Mutating a minibinder against a bacterial ParB/Sulfiredoxin domain

The target was a bacterial ParB/Sulfiredoxin domain-containing protein, possibly just one domain of it, and the binder was an 84-residue miniprotein.

Target sequence: MEQKYQIGTISGKIIWDVEKIQKDISQYVIKEYNTFQLLEENPFYGNEQYAMSTDISIPLIVVELKKGKEKLIDGNHRLFKANKSGHKTIAAHYLSEEEHKKYIVEYDEKLYEKIVEEF

Starting binder: QPLPPNITVEEIDDDDDDDDDDDVKKLKITIKKGNKTFVKTGVKVKRKGKDKAVYEFKQDKDEDEKVWELVADEAPKYLLKLLN

The predicted pose of the binder on its target:
Amino acid sequence: MEQKYQIGTISGKIIWDVEKIQKDISQYVIKEYNTFQLLEENPFYGNEQYAMSTDISIPLIVVELKKGKEKLIDGNHRLFKANKSGHKTIAAHYLSEEEHKKYIVEYDEKLYEKIVEEF
Amino acid sequence: QPLPPNITVEEIDDDDDDDDDDDVKKLKITIKKGNKTFVKTGVKVKRKGKDKAVYEFKQDKDEDEKVWELVADEAPKYLLKLLN
């Protein structure tokens, strides 16, 4: 299970406390995603052999960075396996822009907006 | 600006596991501190324009917390330089 996920730009970084999200996960709706499209938008760079041993029945975690822009922050290995195994859809917990920000380590609104625009 | 002598960055692209996007690099970062060596893999860097780059990575399940701290705080400034 991943504990943290980070993205960044020249302006700074956003770090999500994924373990804390997992503790609250039942609060967040599950959406179905097109597996191929989600993987295309979130390319896999992990260990493929390990990915094939994961449990794809456990939903991913997707956050809304801003309107019209989403990011996968947990479940990269499960997504890879689902795609390679021919699953057309995959389930993910979805956190809106308002919902995921409380899980960002040292959240700063101006920095967040700048990084999301640059990312 | 050159990398500090205790940090080494290697590009790992000997596997066509993605769409062969020339603007995307998969990196291995080695950090030496004292007599210890720390290695972080799975760092993705993507060029987003002339002087813009973005990166992302995750903390792996069994990863040493010291490696995470070193990479999260130091690596971004050096990763973006590699793309310039």

The site centred on the target's N-terminal strand, around K4 to T9, with the target's Y45, K71 and C-terminal F119 nearby. The binder laid its fourth strand alongside, pairing backbones with target K4, Q6 and G8. All structures and effects on binding here came from prediction, so they are presumably reasonable guesses, but none was measured.

Each variant was built on the best design so far, called the incumbent, and compared with it. Mutated residues always belong to the binder, and the partners they touched belong to the target.

1. The first variant was D17→S + G42→Y + E56→H. Loop residue D17 lay near the like-charged target E48, and G42, in the third strand, grazed target Y45. E56, in the fourth strand, packed on target Y5 and I7, hydrogen-bonded to Y5 and formed a salt bridge with K71. The variant was predicted to be far less able to bind, and the starting design remained the incumbent. No reliable pose emerged. Histidine may have been a poor substitute between Y5 and K71, or tyrosine too bulky for a glycine's place.

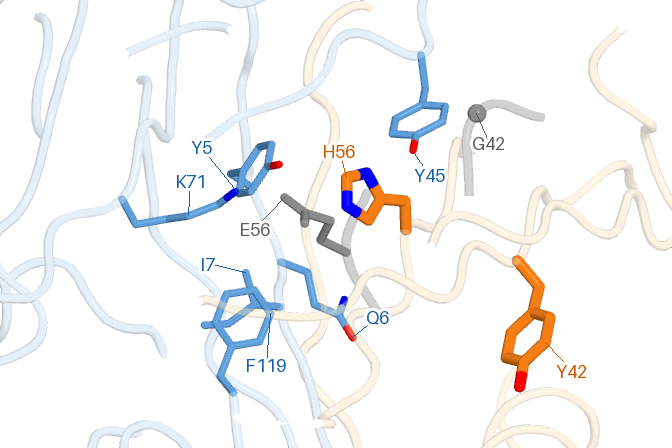
E56→H and G42→Y, laid onto the earlier design's pose near target Y5, I7, Y45 and K71, with old side chains gray, new ones orange and target residues blue. These views use one predicted model apiece and draw its polar contacts as dashes; the description keeps to bonds found in a majority of the models.

2. In Q59→S + W68→M + A72→G, Q59 had paired its backbone with target K4. In the binder's helix, W68 rested on K4 and A72 made a backbone hydrogen bond to target K13. After these mutations, the modelled binder held on more loosely than the incumbent. S59 kept the pairing and binder K58 reached target Q3, but M68 only brushed K13 and G72 had no lasting contact. Smaller side chains probably weakened the helix's support of the interface.

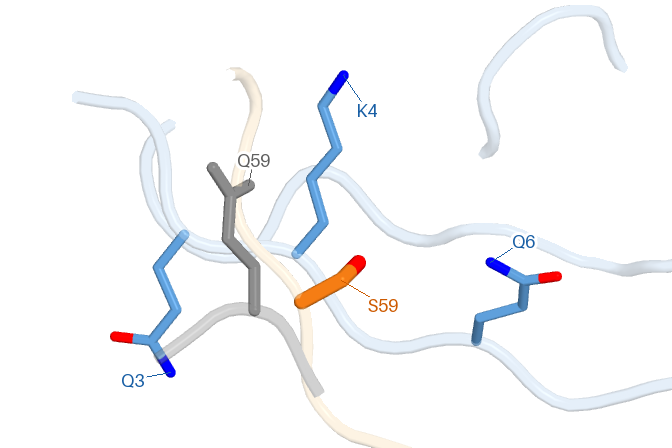
Q59→S beside target Q3, K4 and Q6.

3. Y55→I + F57→I + K58→D altered the pairing strand. Y55 lay across target Q6, I7 and G8, hydrogen-bonding to Q6 and pairing with G8. F57 paired with and packed on Q6, while K58 touched target Y5, bridged to E2 and hydrogen-bonded to H77. The predicted effect was much weaker binding, and the complex could not be placed with confidence. Isoleucine suits strands but lacks a flat ring to cover Q6, and aspartate may have repelled E2.

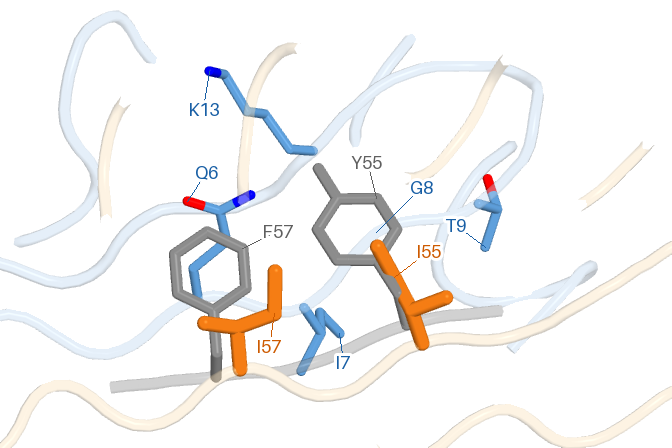
Y55→I and F57→I beside target Q6, I7 and G8.

4. D18→E + K48→F + Y55→F combined a loop residue without stable contacts, a third-strand lysine that skimmed target E118 and F119, and the tyrosine over target Q6 to G8. Carrying these, the binder was expected to bind far worse than the incumbent. Its position became uncertain. Phenylalanine lacks tyrosine's hydroxyl, which may have supplied the hydrogen bond to Q6, although the other mutations could also have been responsible.

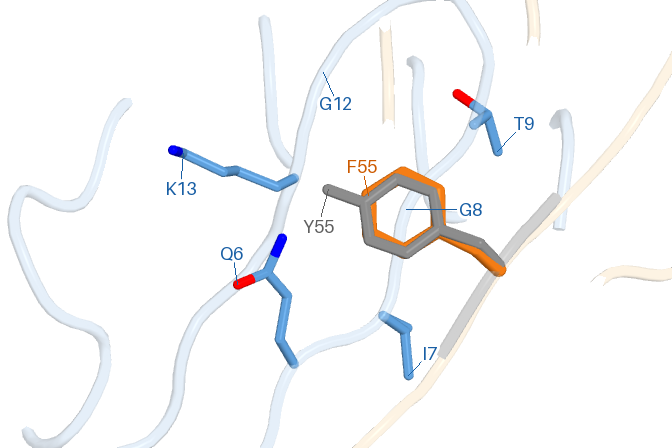
Y55→F beside target Q6, I7, G8 and K13.

5. In D17→T + F57→Y + L80→F, the old residues were the aspartate near target E48, the ring on target Q6 and a helix leucine against target I10. The computed interaction lost strength against the incumbent. Yet T17 removed the charge repulsion, Y57 added a hydrogen bond to Q6, and F80 still met I10. Binder K58, Q59 and W68 also gained packing on target Q3, K4 and Q6, respectively. The contacts did not explain the loss.

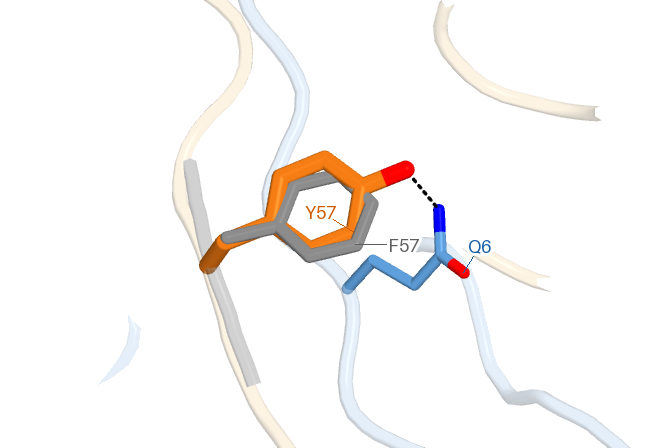
F57→Y beside target Q6.

6. D17→S + D18→T + E56→D neutralized two loop aspartates, of which only D17 approached the target, and shortened the glutamate touching target Y5, I7 and K71. This variant was predicted to leave the binder far less able to bind. It had no dependable pose. Aspartate kept the charge but is one carbon shorter, so reach may have mattered more than charge at position 56.

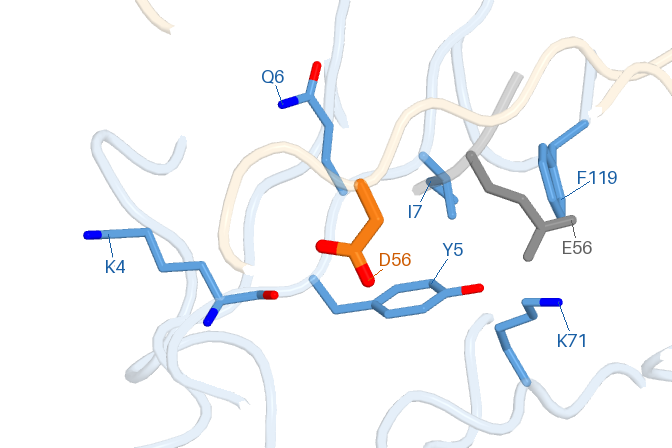
E56→D, laid onto the earlier design's pose near target Y5, I7 and K71.

7. In K44→F + A53→V + Y55→F, third-strand K44 had leaned on target Y45, fourth-strand A53 had lightly touched target G8 to I10, and Y55 had covered Q6 to G8. The binder was then expected to hold on much more loosely than the incumbent, and no clear arrangement was found. A second loss with F55, alongside different mutations, strengthened the suspicion that the hydroxyl mattered.

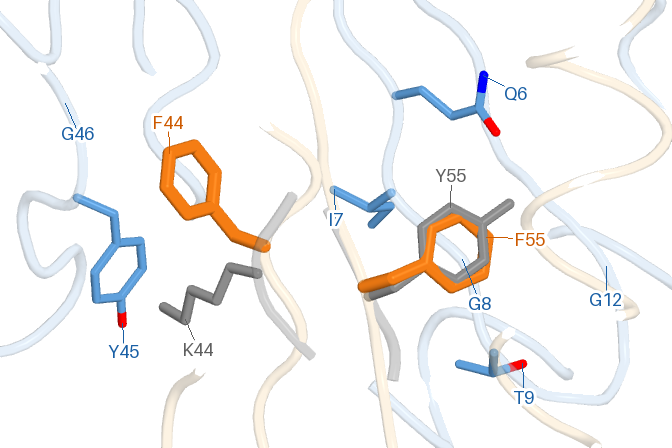
Y55→F and K44→F near target Q6, I7, G8 and Y45.

8. F57→W + K61→R + A72→P changed the ring on target Q6, a loop lysine that brushed target M1, and the helix alanine bonded to target K13. The likely effect, as modelled, was far weaker binding. The pose was unresolved. Proline lacks a backbone amide hydrogen and may have disrupted the helix, while tryptophan may have crowded Q6.

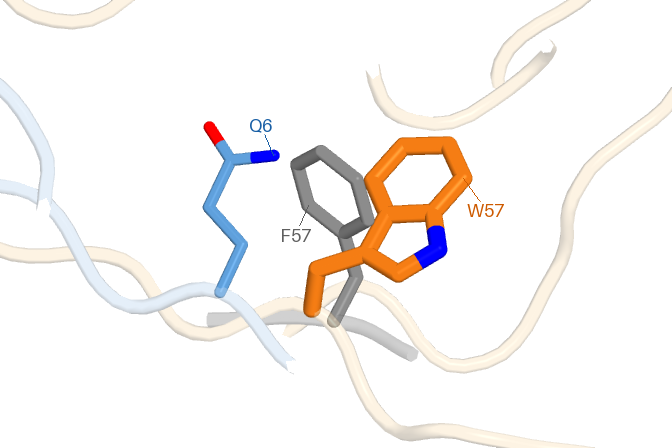
F57→W beside target Q6.

9. In K26→I + T37→E + K52→R, second-strand K26 had packed on target Y45, while T37 and K52, in the third and fourth strands, had no persistent target contact. Carrying these, the binder was predicted to bind better than the incumbent, and it became the new incumbent. I26 kept the Y45 contact, R52 hydrogen-bonded to the backbone of target E118, and E37 remained out of contact. Binder K48 gained a hydrogen bond to the backbone of target F119, and Q59 packed on target K4. A nonpolar partner for the Y45 ring and arginine's longer reach were both plausible contributors, but neither was tested alone.

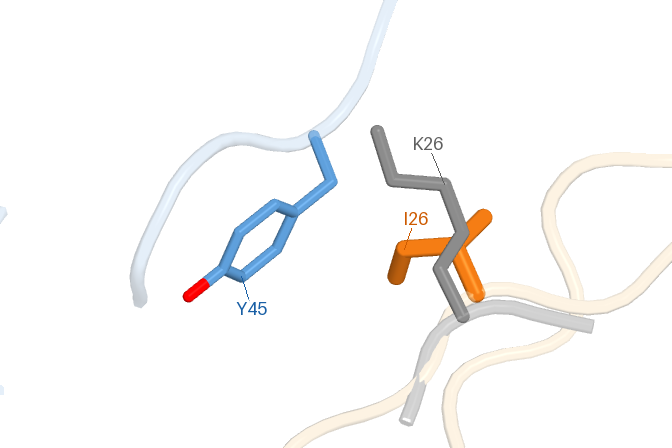
K26→I beside target Y45.

10. Y55→H + E56→I + Q59→T changed the residues facing target Q6 to G8, target Y5, I7 and K71, and target K4, respectively. The modelled interaction lost much of its strength against the new incumbent. No trustworthy pose remained. Histidine offered a smaller ring, and isoleucine's side chain could not hydrogen-bond to Y5 or K71; either might have undermined the strand's fit.

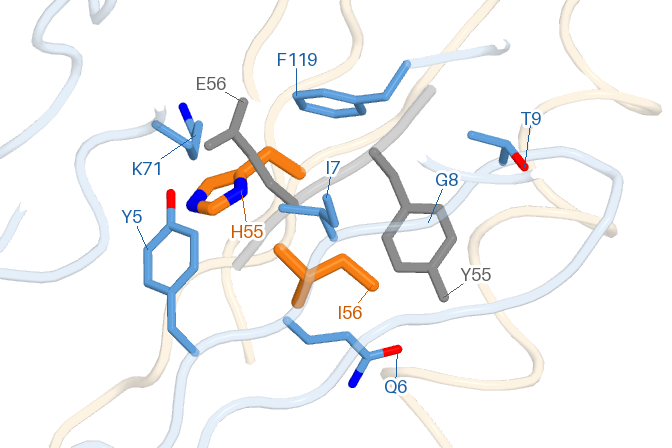
Y55→H and E56→I, laid onto the earlier design's pose near target Y5, Q6, I7, G8 and K71.

11. Y55→L + D62→V + L80→M replaced the tyrosine over target Q6 to G8, a loop aspartate with no regular partner, and the leucine on target I10. The variant was computed to be far less able to bind, and its placement was unreliable. Leucine has neither ring nor hydroxyl, so the result fitted a need for tyrosine at position 55.

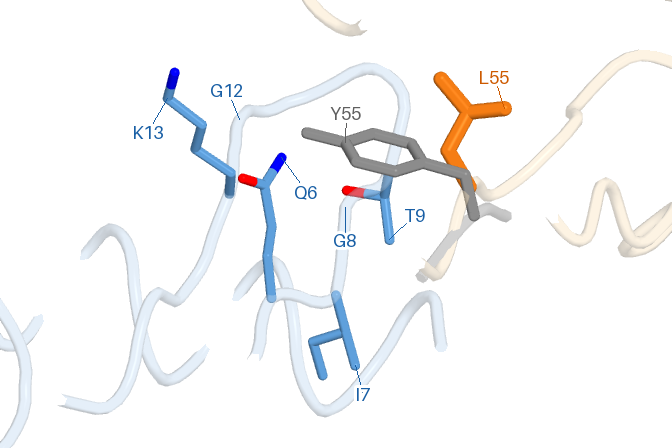
Y55→L beside target Q6, I7 and G8.

12. Y55→I + F57→I + K58→D was applied again, now to the incumbent from variant 9. Both rings still lay on target Q6, while K58 packed only on target Y5. The binder was predicted to hold on far more loosely, again without a settled pose. K58 had no salt bridge to lose this time, which suggested that lost packing mattered more.

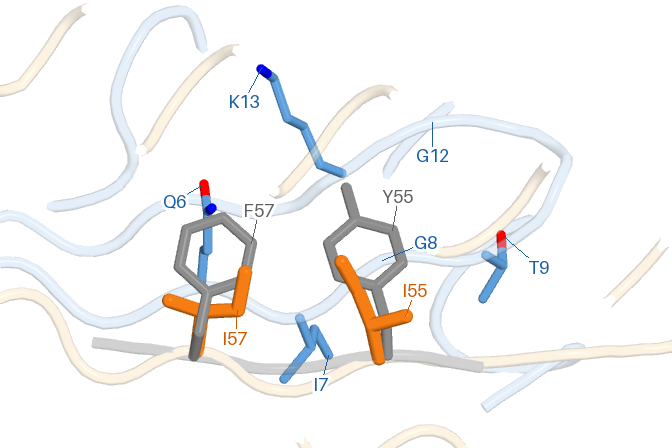
Y55→I and F57→I near target Q6, I7, G8 and T9.

13. In K58→R + E63→P + L80→G, K58 had rested on target Y5, loop residue E63 had grazed target M1, and L80 had packed on target I10. The expected effect was much weaker binding. R58 stayed on Y5, but P63 and G80 made no lasting contact, and binder W68 lost its packing on target I15. Glycine was the likeliest cause, since it left nothing to cover I10 and tends to destabilize helices.

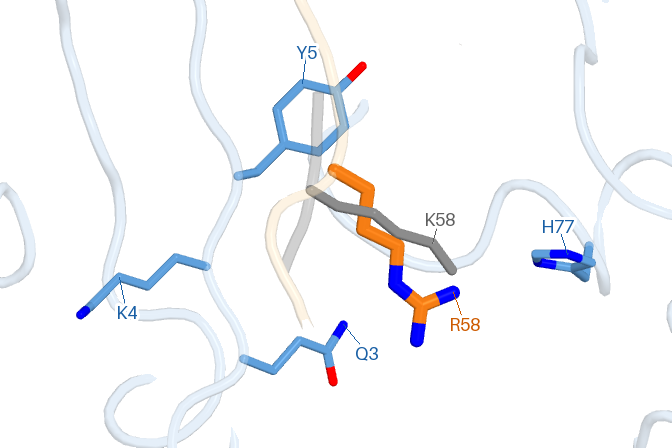
K58→R beside target Q3, K4, Y5 and H77.

14. I26→T + K44→S + E56→R changed two residues packed on target Y45, along with the glutamate bridged to target K71. Carrying these, the binder was modelled to bind far worse than the incumbent. No convincing pose was obtained. The small polar replacements probably covered Y45 poorly, and arginine would have put a positive charge beside K71.

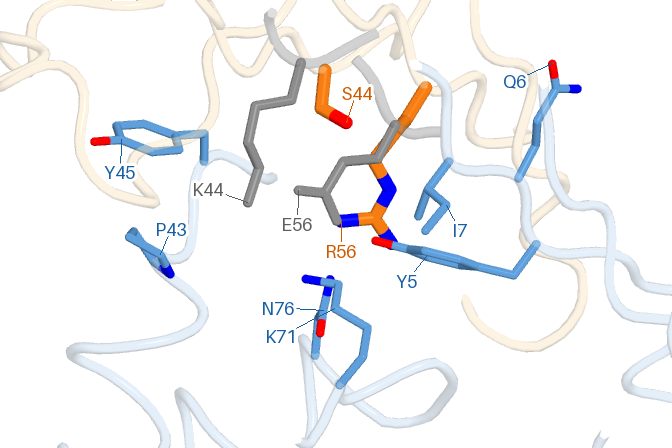
E56→R and K44→S, laid onto the earlier design's pose near target Y5, I7, Y45 and K71.

15. D19→E + F57→M + A72→I involved a loop aspartate hydrogen-bonded to target Y45, the ring on target Q6, and an alanine that now only skimmed target Q6 and K13. The predicted interaction lost strength against the incumbent. M57 kept its pairing and packing with Q6, and I72 packed on Q6 and K13. However, E19 lost the bond to Y45, binder K48 lost its bond to target F119, and binder D16 came near the like-charged target E48. These costs may have outweighed the added packing.

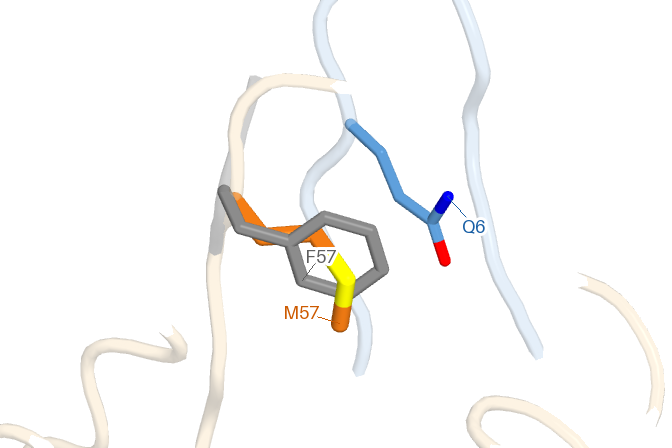
F57→M beside target Q6.

16. In K44→L + Q59→N + E65→M, K44 had lain on target Y45, Q59 had paired with and packed on target K4, and helix residue E65 had brushed K4. The variant was expected to leave the binder far less able to bind, and the pose was uncertain. Asparagine is shorter than glutamine and less suited to strands, so it may have loosened the pairing, though the cause could not be singled out.

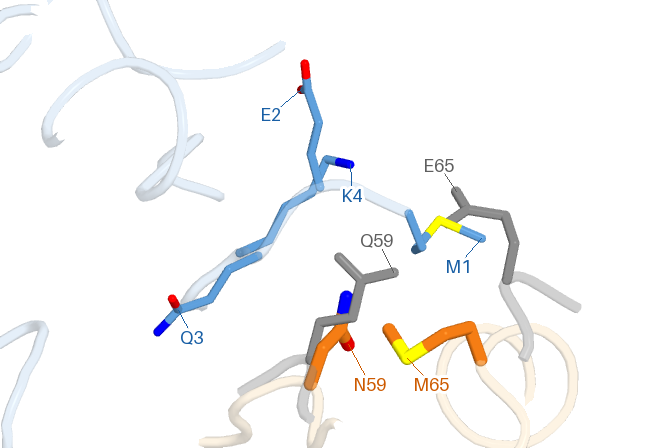
Q59→N and E65→M beside target M1, E2, Q3 and K4.

17. E56→Q + E63→I + P76→A changed the glutamate touching target Y5, I7 and K71, the loop residue grazing target M1, and a helix proline with no stable target contact. After these mutations, the binder was predicted to hold on far more tightly than the incumbent, which it replaced. Q56 kept its contacts with Y5 and I7 and exchanged the K71 salt bridge for a hydrogen bond. Neither I63 nor A76 steadily touched the target. Binder Q59 gained a hydrogen bond to target Q6 and L83 packed on target I10, while W68 left target I15. Glutamine probably preserved the reach and polarity that earlier replacements had altered, and removing proline may have regularized the helix, bringing L83 to I10. No mutation could be credited alone.

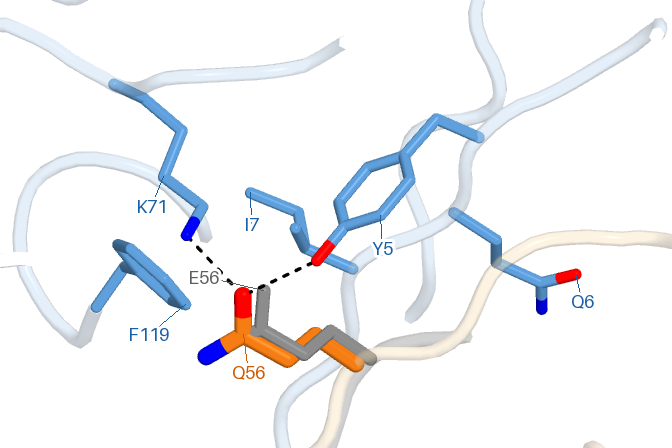
E56→Q beside target Y5, I7 and K71.

Variant 17 was the best design overall, with a confidently modelled interface and far stronger predicted binding than the start. It carried K26→I + T37→E + K52→R + E56→Q + E63→I + P76→A.

Final binder: QPLPPNITVEEIDDDDDDDDDDDVKILKITIKKGNKEFVKTGVKVKRKGKDRAVYQFKQDKDIDEKVWELVADEAAKYLLKLLN

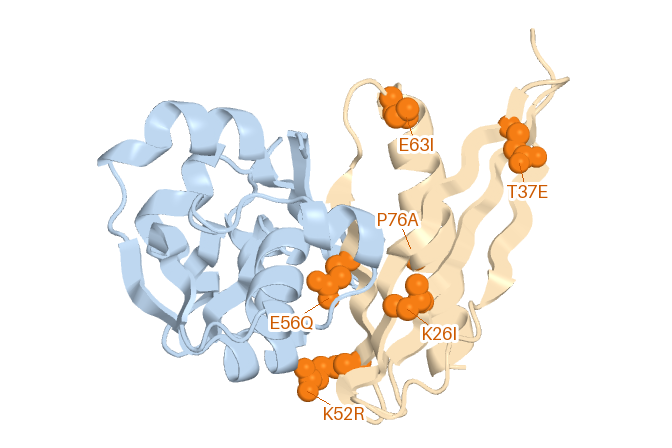
The final complex, with the target pale blue, the binder pale orange and the side chains that differ from the start as orange spheres.

The predictions favored a binder strand paired with target K4, Q6 and G8. Along it, they favored tyrosine at binder position 55 and phenylalanine at 57 to cover target Q6, lysine at 58 on target Y5, and glutamine at 59 on target K4. At 56 they favored a side chain of glutamate's length that could pack on target I7 and hydrogen-bond with Y5 and K71; glutamine sufficed without a charge.

Around that core, the favored design placed I26 and K44 on target Y45, R52 at the backbone of target E118, and K48 and V54 on target F119. Its helix had alanine in place of proline at 76, with L79 on target T9 and L80 and L83 on target I10.

The predictions disfavored every variant that replaced binder K44, Y55, F57 or Q59, as well as those with a shorter, nonpolar or basic residue at 56, or a new glycine or proline in the helix. Because the mutations always came in groups, these preferences remain inferences from combinations.